Engineer: The site on YneQ, from Bacillales, mixes exposed aromatic side chains with charged loops. How does a nanobody cover the greasy parts while satisfying the polar groups beside them?

The target sequence: MAFGIKKEELNLWKAVVASGEVALLTHYWYDERFPQYNTVTKAGCSNRQKLIRWGKSHGLKEEWLHERECFPHFDLIGKQEEEIVQIERKSNNAVLINGIK

The starting nanobody: EVQLQASGGGLVQPGGSLRLSCAASGIISSFLFISWYRQAPGKQREVVATIFSNGLLHYQDSVEGRFTISRDMAKNTVYLQMNSLKPEDTAVYFCNALRLSTGSEDYWGQGTQVTVSS

Co-folded model of the target and the binder:
Amino acid sequence: MAFGIKKEELNLWKAVVASGEVALLTHYWYDERFPQYNTVTKAGCSNRQKLIRWGKSHGLKEEWLHERECFPHFDLIGKQEEEIVQIERKSNNAVLINGIK
Amino acid sequence: EVQLQASGGGLVQPGGSLRLSCAASGIISSFLFISWYRQAPGKQREVVATIFSNGLLHYQDSVEGRFTISRDMAKNTVYLQMNSLKPEDTAVYFCNALRLSTGSEDYWGQGTQVTVSS
Repeated sequence: MAFGIKKEELNLWKAVVASGEVALLTHYWYDERFPQYNTVTKAGCSNRQKLIRWGKSHGLKEEWLHERECFPHFDLIGKQEEEIVQIERKSNNAVLINGIK
Repeated sequence: EVQLQASGGGLVQPGGSLRLSCAASGIISSFLFISWYRQAPGKQREVVATIFSNGLLHYQDSVEGRFTISRDMAKNTVYLQMNSLKPEDTAVYFCNALRLSTGSEDYWGQGTQVTVSS
């Protein structure tokens, strides 16, 4: 079950993504099968090629993109999530919608 | 609706190998993770291996080093390579996938029988 996605934060994420910026939205998530994880970060951009280039700079593979929902995005979890969010907090190459991590 | 179909089971001698396939009717990159489960007669089902959308891997201790989960995005298929099989690996194997949307959407496939004769 997904937790912690506030409607206003999701709408802001969608708006920033639609503008052509890379946007990161972290939300609480819990599944008892993986109790060591408590967040997932959605990194999206309406410009698919820009998102792919951004993803490659963080070691993400193009084939990992989710394309089904409203915008292409990566779902990040675990150590890689933490590292990417920390890097982007300092670099400002992507818009962080919230400060959960 | 997502459908998952596990295949590739069979009868094998101890020490042998099998490769299981889990074919998805949807795009597997849309799932947060895909897991292989197994259930032996009279036992609770248990997770064997998991691959997350960002490549993160998890294995049950008893299979780590012997089993490898992998995926082929072009074929929408997840694999479980099982090496050094033991009689205790005998079970029905099946796959599970979780998709995040409005909430968590959990999908379960039909299984395939693996029998390791002693």

Analyst: Initially, CDR1 and CDR2 cover the target's Trp29, Phe34 and Tyr37, while CDR3 reaches its Arg33 and amino terminus. All structures and binding effects here are computed, not measured. Numbering is sequential along each chain, not an antibody scheme. Substitutions are in the nanobody, and the residues they touch are the target's.

Engineer: Take phenylalanine 31 to leucine, arginine 99 to lysine and serine 104 to valine. Phe31 grazes His66, Arg99 sits near Arg68, and Ser104 hydrogen-bonds to the Met1 backbone. Any predicted benefit?

Analyst: None, the set is a liability. Val104 trades the hydrogen bond for packing on Met1 and Phe3, while Lys99 leaves the likely repulsion unresolved.

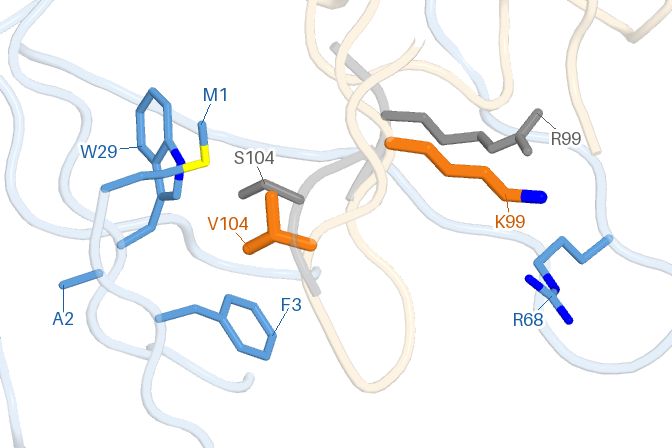
Serine 104 to valine and arginine 99 to lysine near target Met1, Phe3 and Arg68, with old side chains gray, new ones orange and target residues blue. The close-ups each come from a single predicted structure, whose polar contacts are dashed; some don't hold up in repeat predictions, and the text doesn't count them.

Engineer: Ser29 bonds to Leu65 and His66, Ser30 skims His66 and Arg68, Leu32 covers Trp29 and Val40, and Phe52 meets Phe34, Tyr37 and Ile77. Would serine 29 to glycine, serine 30 to aspartate, leucine 32 to isoleucine and phenylalanine 52 to leucine hold more firmly?

Analyst: No, far less firmly in the prediction. Gly29 loses the Leu65 bond, Ile32 shifts to Ile77, and Leu52 keeps only Tyr37. Poorer aromatic coverage may contribute.

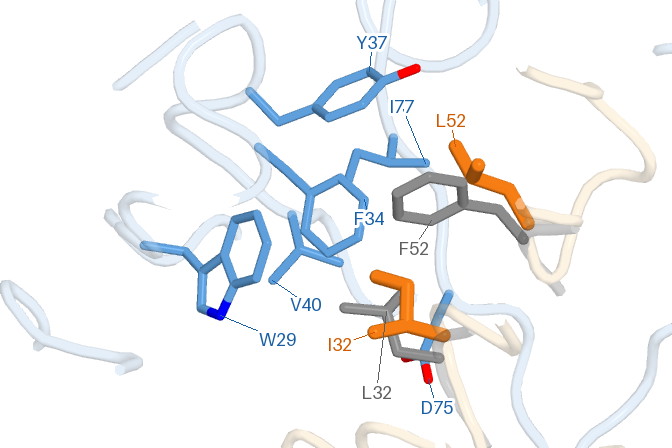
Phenylalanine 52 to leucine and leucine 32 to isoleucine near target Trp29, Phe34 and Tyr37.

Engineer: Asn54 in CDR2 hydrogen-bonds to Gln80 and the Ile77 backbone. Does asparagine 54 to isoleucine leave binding intact?

Analyst: Yes, and predicted binding improves, making this the baseline. Ile54 nestles against Trp64, Leu76, Ile77 and Gln80. Burying that largely hydrophobic patch apparently outweighs the lost hydrogen bonds.

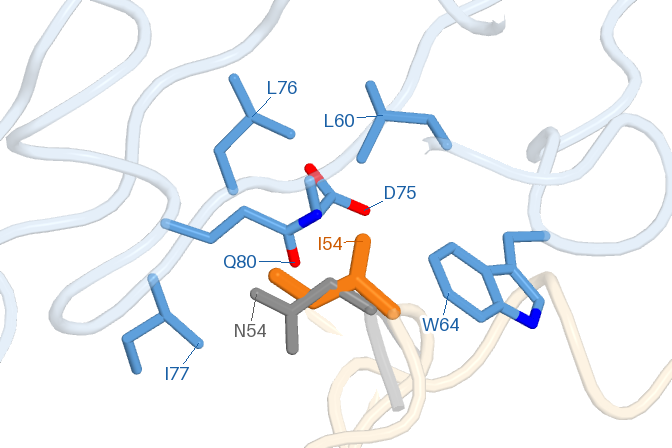
Asparagine 54 to isoleucine near target Trp64, Leu76, Ile77 and Gln80.

Engineer: Any gain from histidine 58 to valine, serine 104 to glutamate and aspartate 106 to glutamate? His58 touches Phe34 and bonds to Tyr37, Ser104 bonds to Met1, and Asp106 pairs with Arg33.

Analyst: Yes, a predicted gain, and all three carry forward. Val58 retains the packing and Glu106 the salt bridge. Glu104 bonds to Trp29 and the Met1 and Ala2 backbone, so its longer reach may help, though credit can't be assigned.

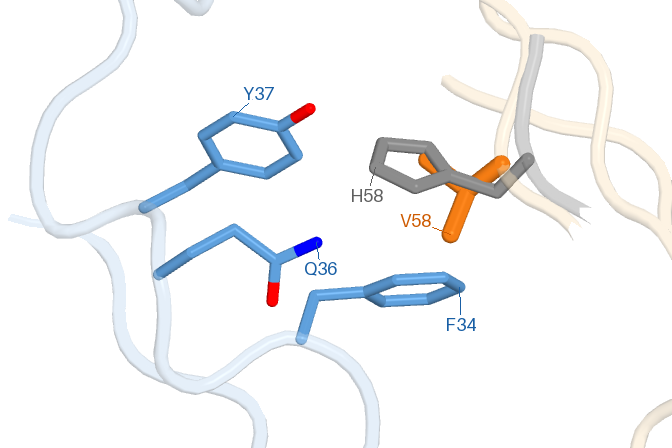
Histidine 58 to valine near target Phe34 and Tyr37.

Engineer: Would serine 29 to leucine, leucine 32 to methionine, isoleucine 54 to tryptophan and glutamate 106 to tyrosine tighten the hold? The old residues contact Leu65, Trp29, the Trp64 patch and Arg33, respectively.

Analyst: No, the predicted hold is far weaker. No reliable binding arrangement emerges, so there are no contacts to explain why.

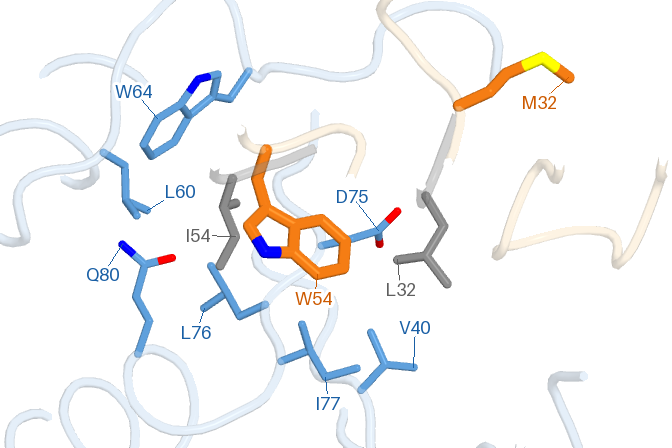
Isoleucine 54 to tryptophan and leucine 32 to methionine near target Val40, Trp64 and Leu76.

Engineer: Ser30 in CDR1 rests on His66. Does binding survive serine 30 to aspartate?

Analyst: Yes, essentially untouched in the model, so the baseline stays. Asp30 adds hydrogen bonds with His66 and Glu67 and touches Arg68, but these may merely replace bonds to water.

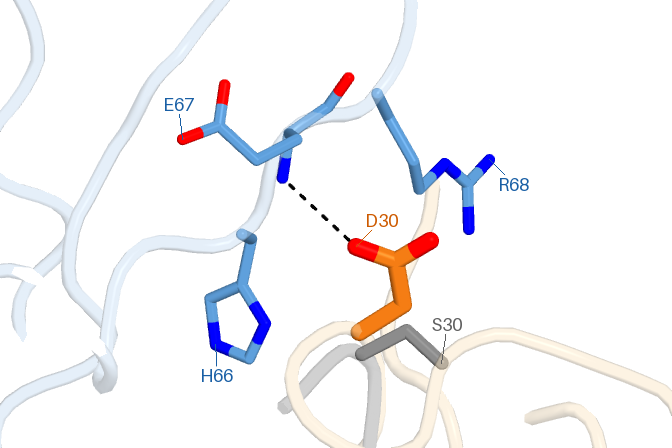
Serine 30 to aspartate near target His66, Glu67 and Arg68.

Engineer: Thr102 in CDR3 has no stable partner. Any benefit from threonine 102 to glutamate?

Analyst: Neither benefit nor harm is predicted, and it isn't kept. Glu102 reaches Leu10 and pairs with Lys14, but a peripheral salt bridge may barely repay the cost of shedding water.

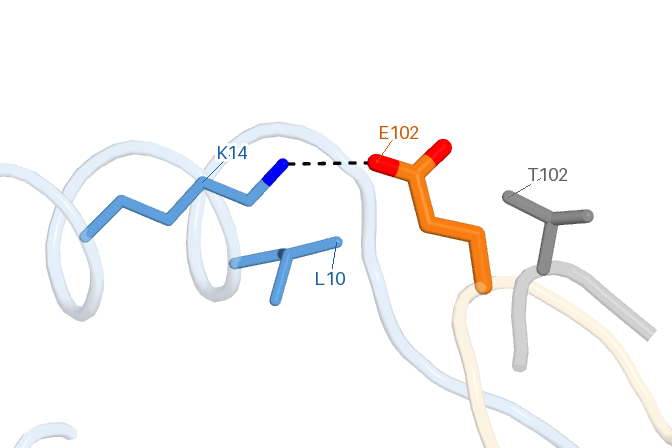
Threonine 102 to glutamate near target Leu10 and Lys14.

Engineer: Glu106 forms a salt bridge with Arg33. Would glutamate 106 to leucine grip more firmly?

Analyst: No, the computed grip is much weaker. Leu106 hardly reaches Arg33, and the binder's Phe33 and Asn96 regain contact with it without compensating. This arginine evidently needs a negative partner.

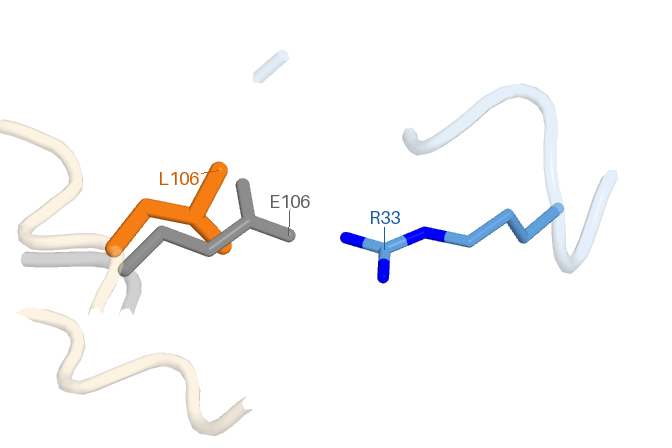
Glutamate 106 to leucine near target Arg33.

Engineer: Back to Ser30, against His66. Does serine 30 to tyrosine preserve binding?

Analyst: Yes, with little predicted change, so the baseline stands. Tyr30 spreads across His66, Glu67 and Arg68. The position seems permissive, accepting a ring or an acid.

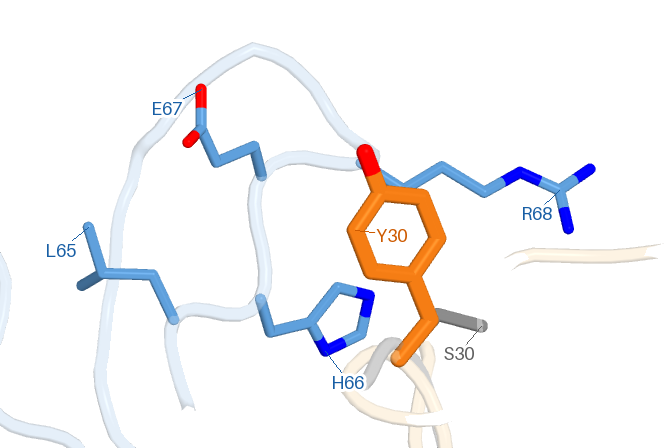
Serine 30 to tyrosine near target His66, Glu67 and Arg68.

Engineer: Any advantage from serine 30 to aspartate, leucine 56 to aspartate, arginine 99 to histidine and serine 101 to aspartate? Ser30 touches His66, Leu56 lies on Tyr37, Arg99 lacks a steady contact, and Ser101 brushes Arg68.

Analyst: Yes, a predicted advantage, giving a new baseline. Asp30 bonds to the Glu67 backbone and Asp56 to Tyr37. His99 bonds to Arg68, which also pairs with Asp101 and the binder's Glu105. Asp101 bonds to His66 too, despite the nearby negative Glu69. Asp30 alone is neutral, so better charge matching around Arg68 is a plausible explanation.

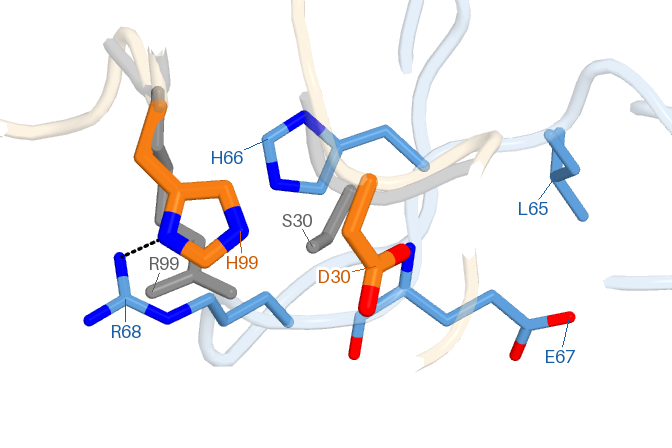
Serine 30 to aspartate and arginine 99 to histidine near target His66, Glu67 and Arg68.

Engineer: Would aspartate 30 to serine, isoleucine 54 to asparagine, histidine 99 to arginine and glutamate 104 to serine bind more tightly? Asp30 and His99 touch Arg68, Ile54 covers Trp64, and Glu104 holds the amino terminus.

Analyst: No, less tightly by prediction. Asn54 loses Leu76, Ser104 finds no lasting partner, and Arg99 puts positive charge beside Arg68 again. Each could contribute.

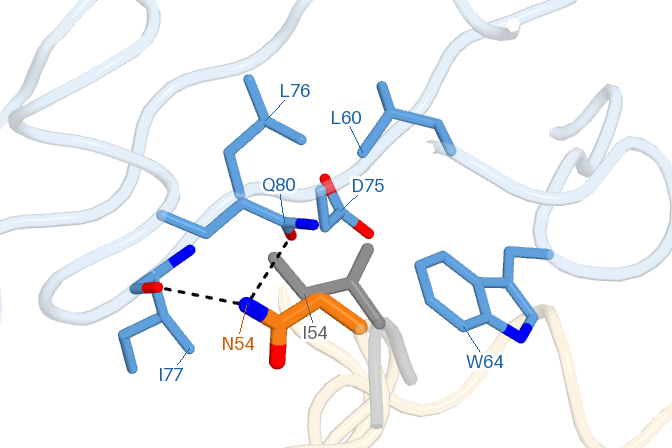
Isoleucine 54 to asparagine near target Trp64, Leu76 and Gln80.

Engineer: Asn96 grazes Arg33, while His99 and Asp101 engage Arg68. Is binding intact after asparagine 96 to tyrosine, histidine 99 to tyrosine and aspartate 101 to arginine?

Analyst: No, modelled binding is impaired. Tyr96 bonds to Arg33 and Tyr99 to Glu69, but the salt bridges from binder positions 101, 105 and 106 vanish, probably outweighing those gains.

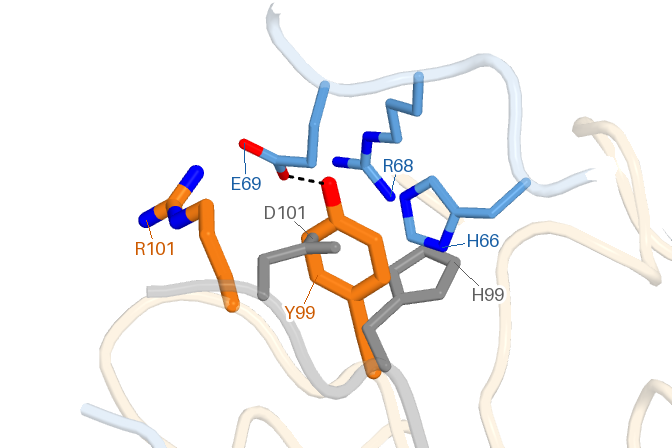
Aspartate 101 to arginine and histidine 99 to tyrosine near target His66, Arg68 and Glu69.

Engineer: Any benefit from aspartate 30 to serine, isoleucine 54 to asparagine, valine 58 to histidine and histidine 99 to arginine? Currently these touch Glu67, Trp64, Phe34 and Arg68, respectively.

Analyst: None, they're a predicted liability. His58 bonds to Gln36 and Tyr37, but Asn54 gives up the hydrophobic packing and Arg99 faces Arg68. Keeping the binder's Glu104 doesn't prevent a decline.

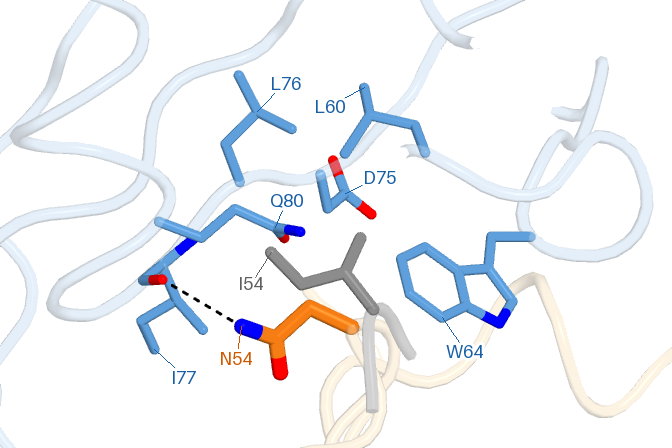
Isoleucine 54 to asparagine near target Trp64, Leu76 and Ile77.

Engineer: The binder's Phe33 lies against Trp29 and Phe34. Would phenylalanine 33 to methionine hold more firmly?

Analyst: No, less firmly in the model. Met33 touches the same partners, but the binder's Phe52 loses Phe34. A rigid ring probably fits this aromatic cluster better than a flexible chain.

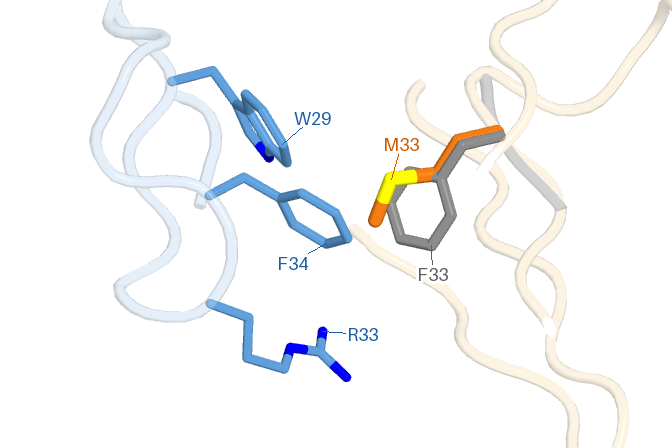
Phenylalanine 33 to methionine near target Trp29 and Phe34.

Engineer: Does binding withstand serine 29 to leucine, aspartate 56 to leucine, valine 58 to isoleucine and tyrosine 107 to asparagine? Ser29 bonds to the Glu63 and Leu65 backbone, Asp56 and Val58 meet Tyr37, and Tyr107 skims Arg68.

Analyst: No, predicted binding falls sharply. Leu56 and Ile58 still cover Tyr37, Asn107 has no steady contact, and Leu29 loses the backbone bonds. Every set replacing Ser29 fares much worse, suggesting its hydroxyl matters, though none isolates it.

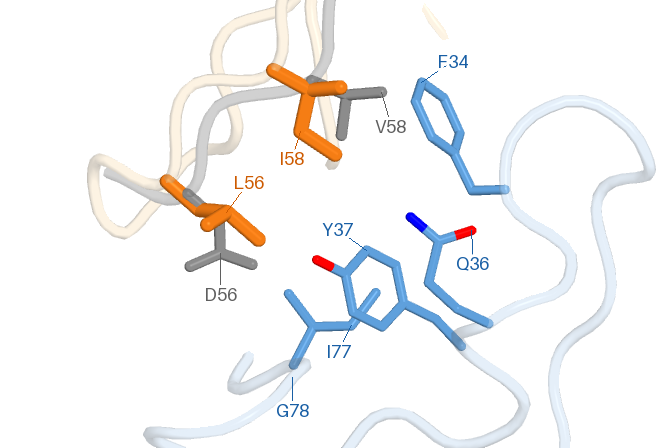
Valine 58 to isoleucine and aspartate 56 to leucine near target Phe34 and Tyr37.

Engineer: Any gain from aspartate 30 to threonine, leucine 32 to tyrosine, leucine 98 to tyrosine and histidine 99 to tyrosine? Asp30 and His99 touch Arg68, Leu32 covers Trp29 and Val40, and Leu98 brushes Trp29.

Analyst: None, a loss is predicted. Tyr32 extends to Asp75 and Ile77. Tyr98 bonds to Trp29 while the binder's Glu104 loses that bond, and Tyr99 doesn't bond to Arg68. The bulk may disturb existing polar contacts.

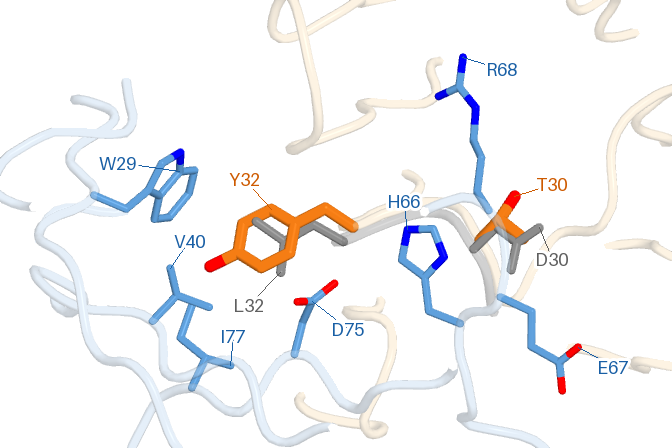
Leucine 32 to tyrosine and aspartate 30 to threonine near target Trp29, Val40 and Arg68.

Engineer: Would isoleucine 54 to asparagine, valine 58 to histidine and threonine 102 to aspartate strengthen the hold? Ile54 covers Trp64 and Leu76, Val58 covers Phe34 and Tyr37, and Thr102 grazes Glu69.

Analyst: No, the predicted hold weakens. Asp102 scarcely reaches Lys14, Asn54 loses Leu76, and His58 leaves Phe34. Reduced hydrophobic packing is the likely cost.

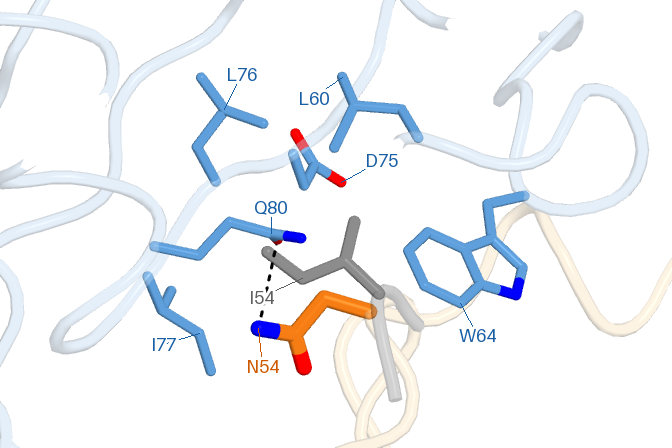
Isoleucine 54 to asparagine near target Trp64, Leu76 and Gln80.

Engineer: Ile54 sits against Trp64, Leu76 and Gln80. Does isoleucine 54 to phenylalanine leave binding intact?

Analyst: No, computed binding suffers greatly. Phe54 touches Trp64 and Ile77 but loses Leu76 and Gln80, and the binder's Leu32, Phe52 and Val58 shed contacts. The ring seems too bulky, disturbing the surrounding fit.

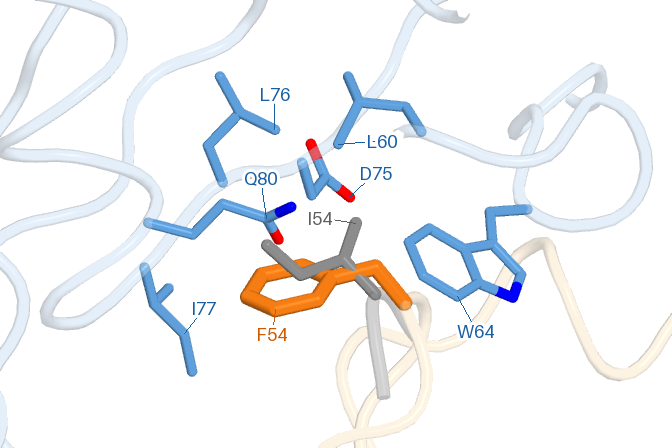
Isoleucine 54 to phenylalanine near target Trp64, Leu76 and Ile77.

Engineer: Which design comes out best?

Analyst: The baseline from round ten, with a confidently modelled interface and far better predicted binding than the start. It carries Asp30, Ile54, Asp56, Val58, His99, Asp101, Glu104 and Glu106.

Its sequence: EVQLQASGGGLVQPGGSLRLSCAASGIISDFLFISWYRQAPGKQREVVATIFSIGDLVYQDSVEGRFTISRDMAKNTVYLQMNSLKPEDTAVYFCNALHLDTGEEEYWGQGTQVTVSS

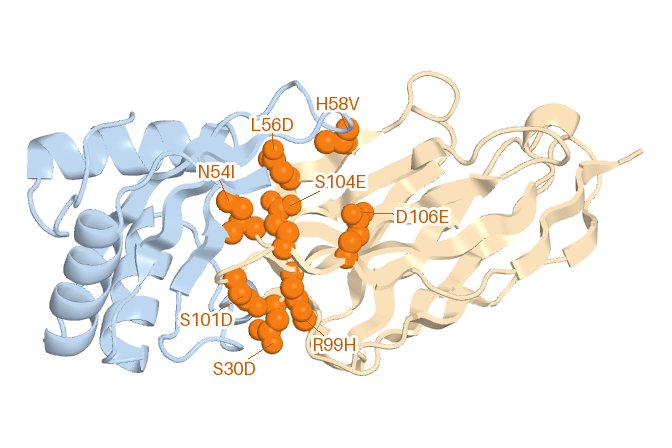
The whole final complex, with the target pale blue, the binder pale orange and side chains differing from the start as orange spheres.

Engineer: So what does this target want?

Analyst: The predictions favor a close hydrophobic fit bordered by acids. Single substitutions give the clearest evidence: the binder needs a compact, branched hydrophobe at 54 against Trp64 and Leu76, an aromatic ring at 33 against Trp29 and Phe34, and an acid at 106 facing Arg33.

Grouped substitutions more tentatively support the binder's Ser29 for backbone bonding, Leu32, Phe52 and Val58 over the aromatic surface, Glu104 at the target's amino terminus, and His99 with Asp101 beside its Arg68. Binder positions 30 and 102 appear tolerant. The predictions argue against large rings at 54, a hydrophobe at 106 and, less certainly, positive charge near the target's Arg68.